Side-chain substitutions in a minibinder against holo-ACP synthase

The target, holo-ACP synthase from Neisseriaceae: MIYGIGTDLVRIDRIAKMCKSYGGNAVAKKILSRVEALEWPSATNPVTFLAKRFAAKEAFAKAVHTGLRSPVTLRHIGIGHNALGRPEFILEKPLAQWIEEKNIGSIHLSLSDEDNHIIAFVVAEYAK

The starting binder, 88 residues long: SVREEIKEELKKLISQIFEIMSKMKSKNRPEKFANILLEIFKALFLAEGLEKEFEKFEKEYKEIAKTGDLDKLKKFALKIVEKFFEKN

In silico complex, binder last:
Amino acid sequence: MIYGIGTDLVRIDRIAKMCKSYGGNAVAKKILSRVEALEWPSATNPVTFLAKRFAAKEAFAKAVHTGLRSPVTLRHIGIGHNALGRPEFILEKPLAQWIEEKNIGSIHLSLSDEDNHIIAFVVAEYAK
Amino acid sequence: SVREEIKEELKKLISQIFEIMSKMKSKNRPEKFANILLEIFKALFLAEGLEKEFEKFEKEYKEIAKTGDLDKLKKFALKIVEKFFEKN
């Protein structure tokens, strides 16, 4: 049963402008979780890397009905990849505990990029 | 209601995706965008245990995508949203 969905559409060039204005590392520090920060230095396309994570986290926050408010924060929401190379969420402990308390089960992420846009879609299911 | 909010969010996303597609300067990519939408709809249908319903939709949507008719592709996507939320 669906607990919620979230969508977000982010223009890549808007993230590029942020990186130009504030510096790429400063933008990364604001957007990225700890797991993602380890990956950040080796990102082949840094702007797209940030845009994908930002869009995914906005969609996550909508899917759980809170927006970005503690414990649902940019830092607590991580994105990794499974063995098949598909994106998946990796949640910091405070957020993972909160998700369990809300009786939220699986949280699915679909992430695509096309023509200067990132399309993020998240489905959160009830547990069990 | 939460279901009505989810429905409107999906309609908004579909409209935004087709706006992007309509502005593409490269060769028409209706099949690529159809696959993006199918991945989204698959996640929705599977979450509600409606895999067989999704398979019927998937087959027809891929055929529409092959035609390159963007208006028909959008109308069909919105129709599937309506069917997914057709009363409980």
């Amino acid at each position: 049963m669906i607990y919620g969905i979230g969508t977000d559409l982010v223009r890549i060039d808007r993230i590029a402008k942020m990186c130009k204005s504030y510096g790429g590392n400063a933008v990364a520090k604001k957007i990225l979780s700890r797991v993602e920060a380890l990956e950040w230095p080796s990102a082949t396309n840094p702007v797209t890397f940030l845009a994908k994570r930002f869009a995914a986290k906005e969609a996550f926050a909508k899917a759980v009905h809170t927006g970005l408010r503690s414990p649902v924060t940019l830092r607590h929401i991580g994105i990794g990849h499974n063995a098949l190379g598909r994106p998946e969420f990796i949640l910091e402990k405070p957020l993972a505990q909160w998700i369990e308390e809300k009786n939220i089960g699986s949280i699915h992420l679909s992430l695509s990029d096309e023509d200067n846009h990132i399309i993020a879609f998240v489905v959160a299911e009830y547990a069990k | 209601s939460v279901r009505e909010e989810i429905k409107e969010e999906l309609k908004k996303l579909i409209s935004q995706i087709f706006e992007i597609m309509s502005k593409m300067k490269s060769k028409n990519r209706p099949e690529k965008f159809a696959n993006i939408l199918l991945e989204i709809f698959k996640a929705l249908f599977l979450a509600e245990g409606l895999e067989k319903e999704f398979e019927k939709f998937e087959k027809e949507y891929k055929e529409i995508a092959k035609t390159g008719d963007l208006d028909k592709l959008k109308k069909f996507a919105l129709k599937i949203v309506e069917k997914f939320f057709e009363k409980n």

The site is mostly a face of the target's β-sheet. It includes hydrophobic Ile5, Leu9, Ile119 and Phe121, polar Thr7, Ser110 and Ser112, and charged Arg86, Glu114 and Glu125, with Met1, Ile2 and Asp115 in nearby loops. The binder meets it mainly with helices 1 and 2.

All structures and effects on binding here are computer predictions, not measurements. Each round makes a substitution in the template, meaning the best design so far, and is compared with it.

The opening round, L44R, sharply decreases predicted affinity. Leu44, in binder helix 2, rests against the target's Phe121. The arginine variant yields no reliable bound model, so its contacts are unknown, but a charge probably suits this aromatic surface poorly.

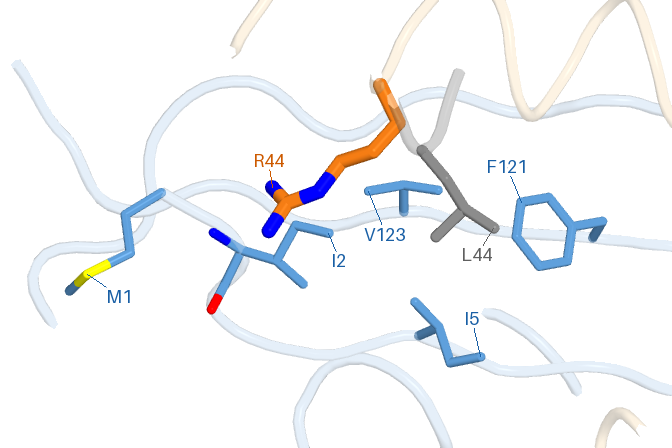
L44R laid onto the template's pose near target Ile5, Phe121 and Val123, with the old side chain gray, the new one orange and target residues blue. Each close-up shows one of several predicted models, with close polar atoms joined by dashes; the description keeps to bonds found in a majority of the models.

E48W scores about level with the template. Glu48, also in helix 2, lies against the target's Ile2 and hydrogen-bonds to its backbone. Tryptophan keeps the packing without the bond, while the binder's Ala47 and Phe84 lose touch with Ile2. The larger ring brings no net benefit.

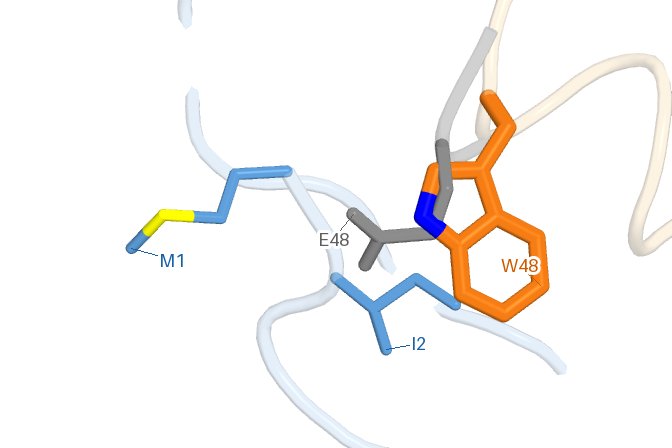
E48W beside target Met1 and Ile2.

With L44M, predicted affinity holds steady. Methionine sits on the target's Phe121 as leucine does, which suggests that this position needs nonpolar character more than an exact shape.

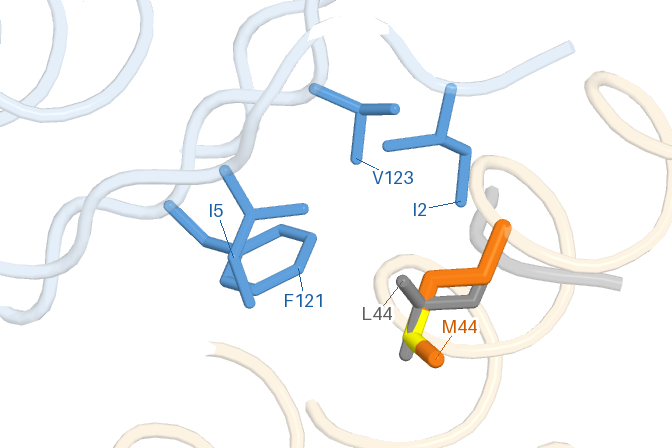
L44M with target Ile2, Ile5, Phe121 and Val123.

M24L makes no real difference to the prediction. In the loop after binder helix 1, methionine and leucine both lean on the target's Asp115, so one nonpolar side chain simply stands in for another.

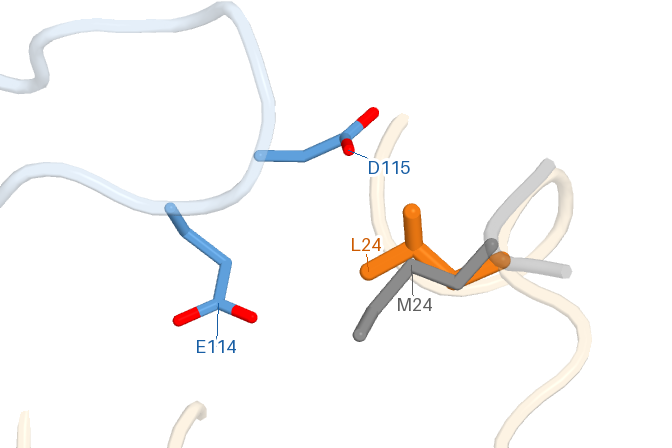
M24L near target Glu114 and Asp115.

E9Q also leaves predicted affinity unchanged. Glu9, in binder helix 1, touches the target's Ile5 and Thr7 and hydrogen-bonds to the threonine. Glutamine stays against Ile5 and bonds to its backbone instead, apparently an even trade.

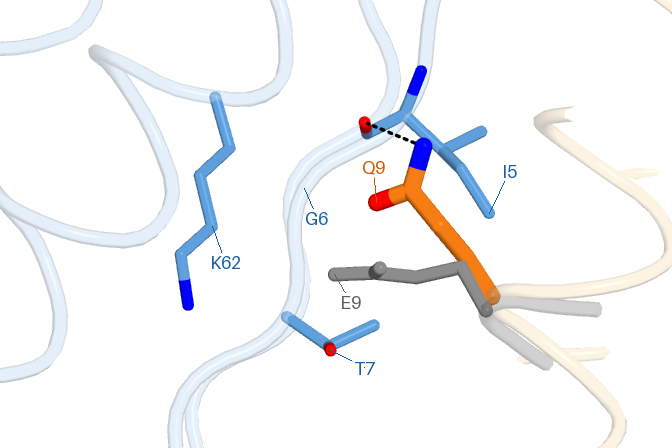
E9Q with target Ile5, Thr7 and Lys62.

Reversing that charge with E9R scores on a par with the template. Arginine gives up Thr7, packs against Ile5 and donates hydrogen bonds to the target backbone at Ile5 and Lys62. Charge seems to matter little here, given a flexible polar side chain.

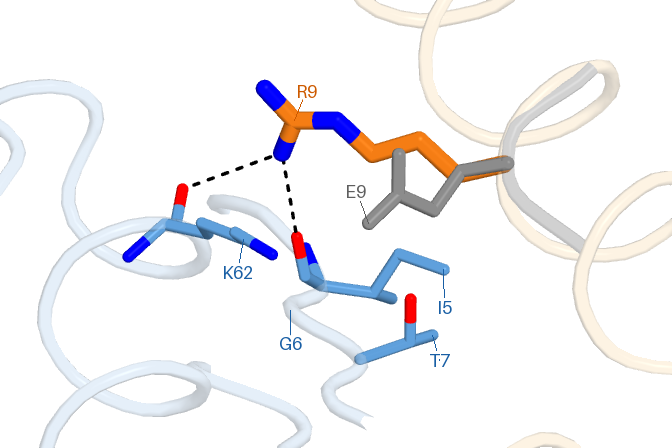
E9R with target Ile5, Thr7 and Lys62.

Predicted affinity decreases with A47H. Ala47, in binder helix 2, fits against the target's Ile2 and Glu125 and forms a backbone-to-backbone hydrogen bond with Met1. Histidine keeps the packing and bonds to Glu125, but the Met1 link disappears. The ring may be too bulky for such a close approach, and the new bond does not compensate.

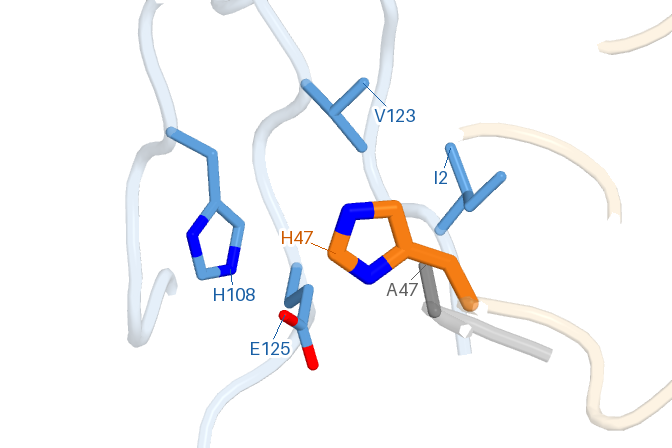
A47H among target Ile2, His108, Val123 and Glu125.

E9W scores far below the template. The glutamate's contacts with the target's Ile5 and Thr7 have no clear replacement, because the variant cannot be placed with confidence. Since glutamine and arginine are tolerated, the likely problem is the broad, rigid indole rather than the loss of charge.

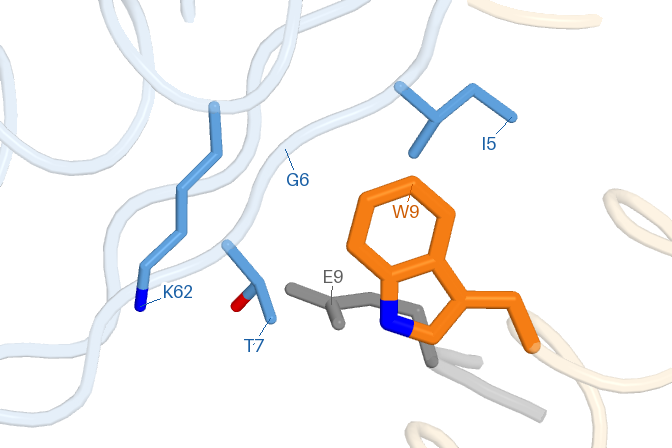
E9W near target Ile5, Thr7 and Lys62.

L10N brings a large decrease in predicted affinity. Leu10, in binder helix 1, spans the target's Ile5 and Phe121, and with asparagine no dependable complex emerges. A short polar amide would cover that greasy patch poorly and find few hydrogen-bond partners.

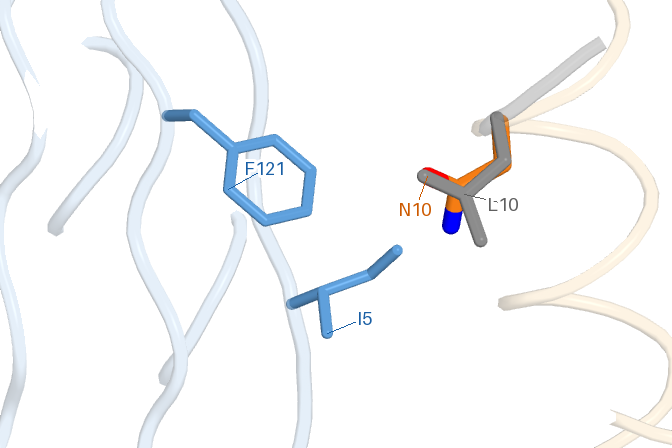
L10N beside target Ile5 and Phe121.

I17S scores below the template. Further along helix 1, Ile17 nestles against the target's Ile119, which serine hardly reaches. The binder's Ile36 also loses Ile119, and its Leu44 loses Phe121. Although new contacts appear elsewhere, the hydrophobic center seems to loosen.

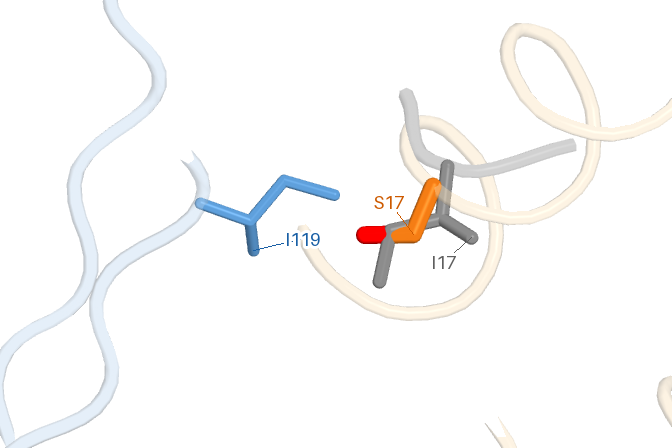
I17S facing target Ile119.

E86A has no appreciable predicted effect. This binder loop position makes no lasting contact with the target as either glutamate or alanine, so a neutral result is unsurprising.

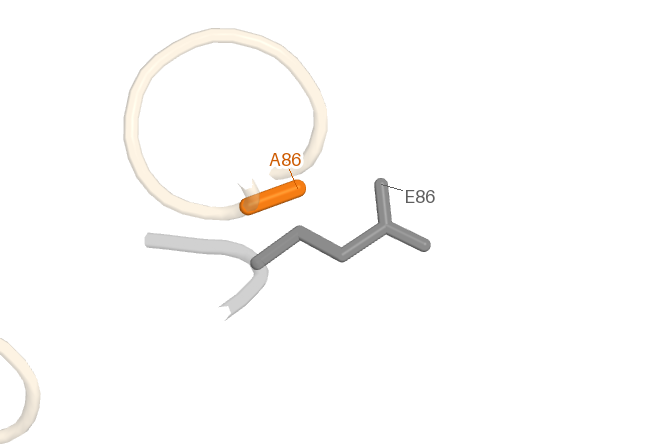
E86A, with no target residue close enough to draw.

For E48R, the score stays about where it was. Arginine gives up both the packing and the backbone hydrogen bond that glutamate makes with the target's Ile2, and finds no stable partner. Together with the tryptophan result, this suggests that binder position 48 contributes little.

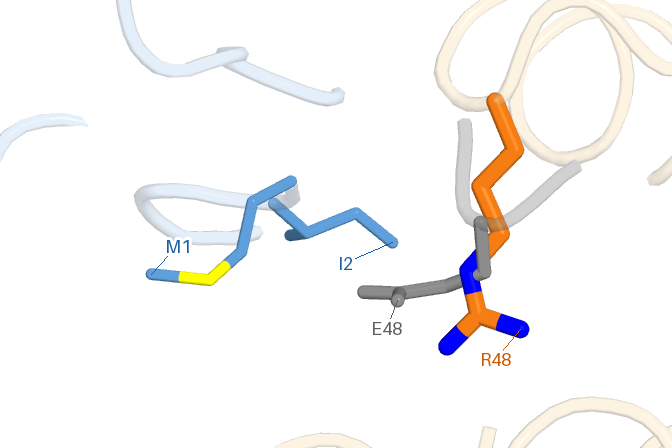
E48R near target Met1 and Ile2.

I20A leaves predicted affinity essentially intact. Ile20, late in binder helix 1, contacts the target's His117, whereas alanine only grazes the target's Leu9. This packing appears more dispensable than that of Ile17, perhaps because it lies nearer the rim.

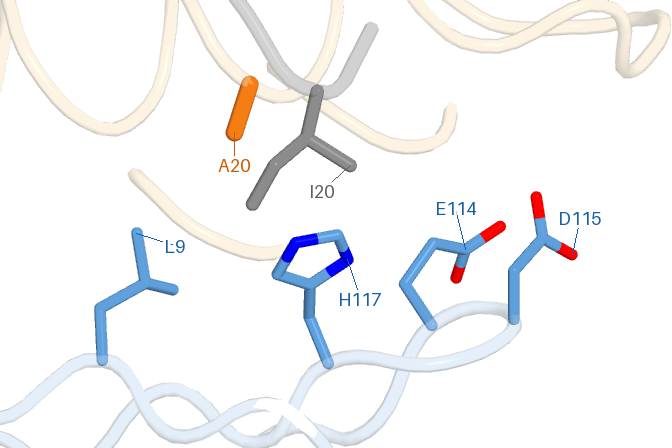
I20A with target Leu9, Glu114, Asp115 and His117.

Predicted affinity falls steeply with L10R. As with asparagine, there is no trustworthy pose to set against leucine's packing on the target's Ile5 and Phe121. Short and long polar replacements both fare badly, pointing to a need for hydrophobicity.

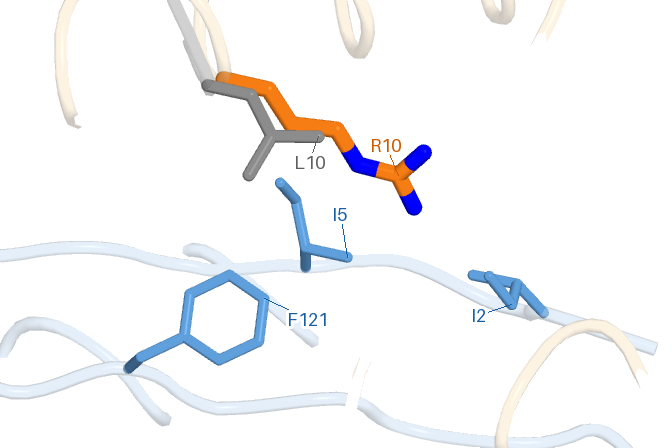
L10R laid onto the template's pose, with target Ile2, Ile5 and Phe121.

K32H scores much the same as the template. Lys32, in binder helix 2, forms a salt bridge with the target's Glu114. Histidine hydrogen-bonds to that glutamate and packs against it, which seems to serve equally well. The template is still the starting design.

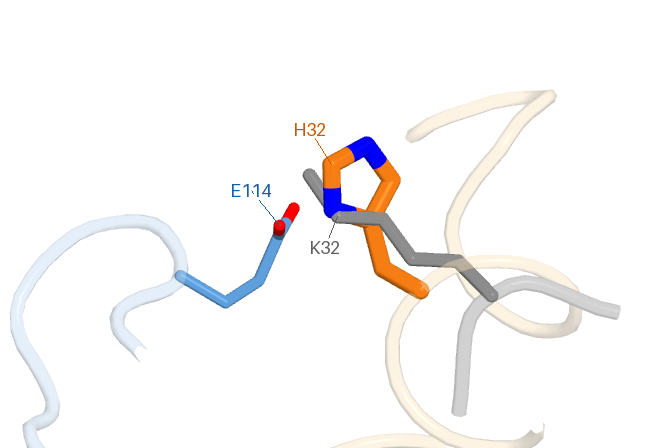
K32H beside target Glu114.

E39D greatly increases predicted affinity and becomes the template. Glu39, in binder helix 2, forms a salt bridge with the target's Arg86. Aspartate keeps that bridge while also touching and hydrogen-bonding to the target's Ser110. Being one methylene shorter, it plausibly holds its carboxylate where it can serve both partners, with less flexibility to lose on binding. Contacts shift elsewhere too: the binder's Ala43 gains Phe121, and its Met21 and Ile36 gain Glu114, while a few others lapse, including Leu10 with the target's Ile5.

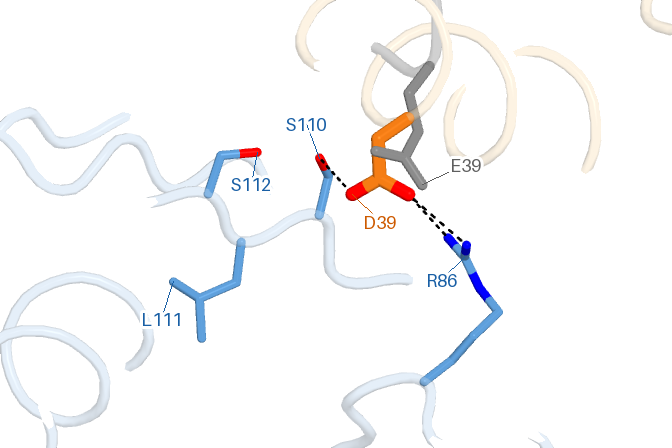
E39D with target Arg86, Ser110, Leu111 and Ser112.

I14F scores above this new template and is carried forward. Neither isoleucine nor phenylalanine at this helix 1 position makes sustained contact with the target. The binder's Leu10 regains Ile5, while its Glu48 loses the hydrogen bond to Ile2 and its Phe84 moves off that residue. These changes do not clearly explain the gain, though the ring may alter how the binder's own helices pack.

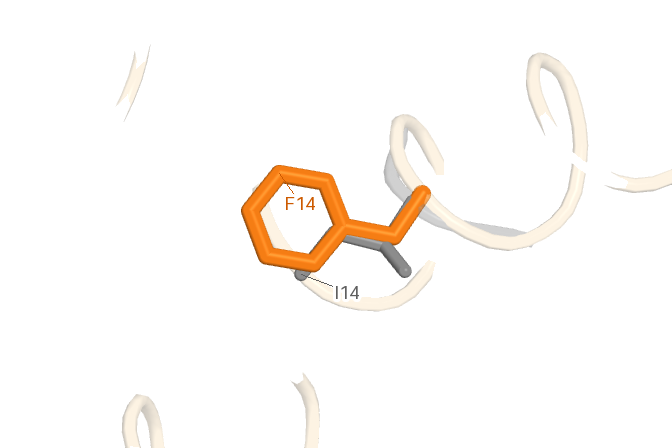
I14F, with no target residue close enough to draw.

The best design overall is I14F+E39D, which scores far above the start and has a confidently predicted interface: SVREEIKEELKKLFSQIFEIMSKMKSKNRPEKFANILLDIFKALFLAEGLEKEFEKFEKEYKEIAKTGDLDKLKKFALKIVEKFFEKN

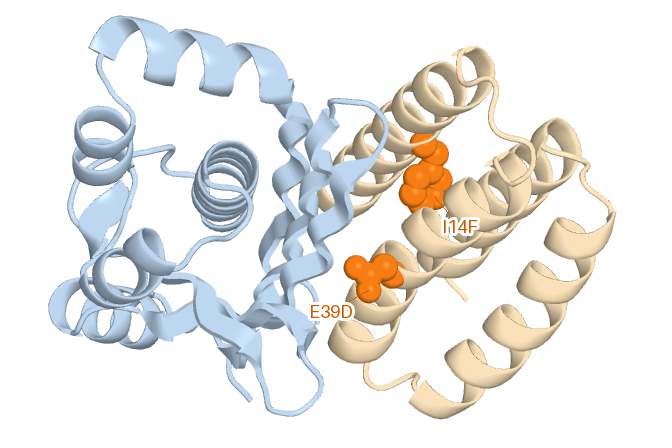
The final complex, with the target pale blue, the binder pale orange and the substituted side chains as orange spheres.

For this target, the predictions favor hydrophobic coverage of the sheet's Ile5, Ile119 and Phe121. That means leucine at binder position 10, isoleucine at 17, and leucine or methionine at 44. The binder's Leu13, Ile36 and Ile40 also pack on the sheet in the models, but were not varied. Beside that patch, the clearest preference is for aspartate at binder position 39, engaging the target's Arg86 and Ser110. Phenylalanine at 14 adds a further predicted gain, probably indirectly.

The edges are more permissive. Binder position 9 accepts glutamate, glutamine or arginine, and position 32 can meet the target's Glu114 with lysine or histidine. Positions 20, 24, 48 and 86 tolerate the changes tried. The predictions argue against polar or charged side chains at 10 and 44, a small polar one at 17, tryptophan at 9, and replacing the compact Ala47 with something as bulky as histidine.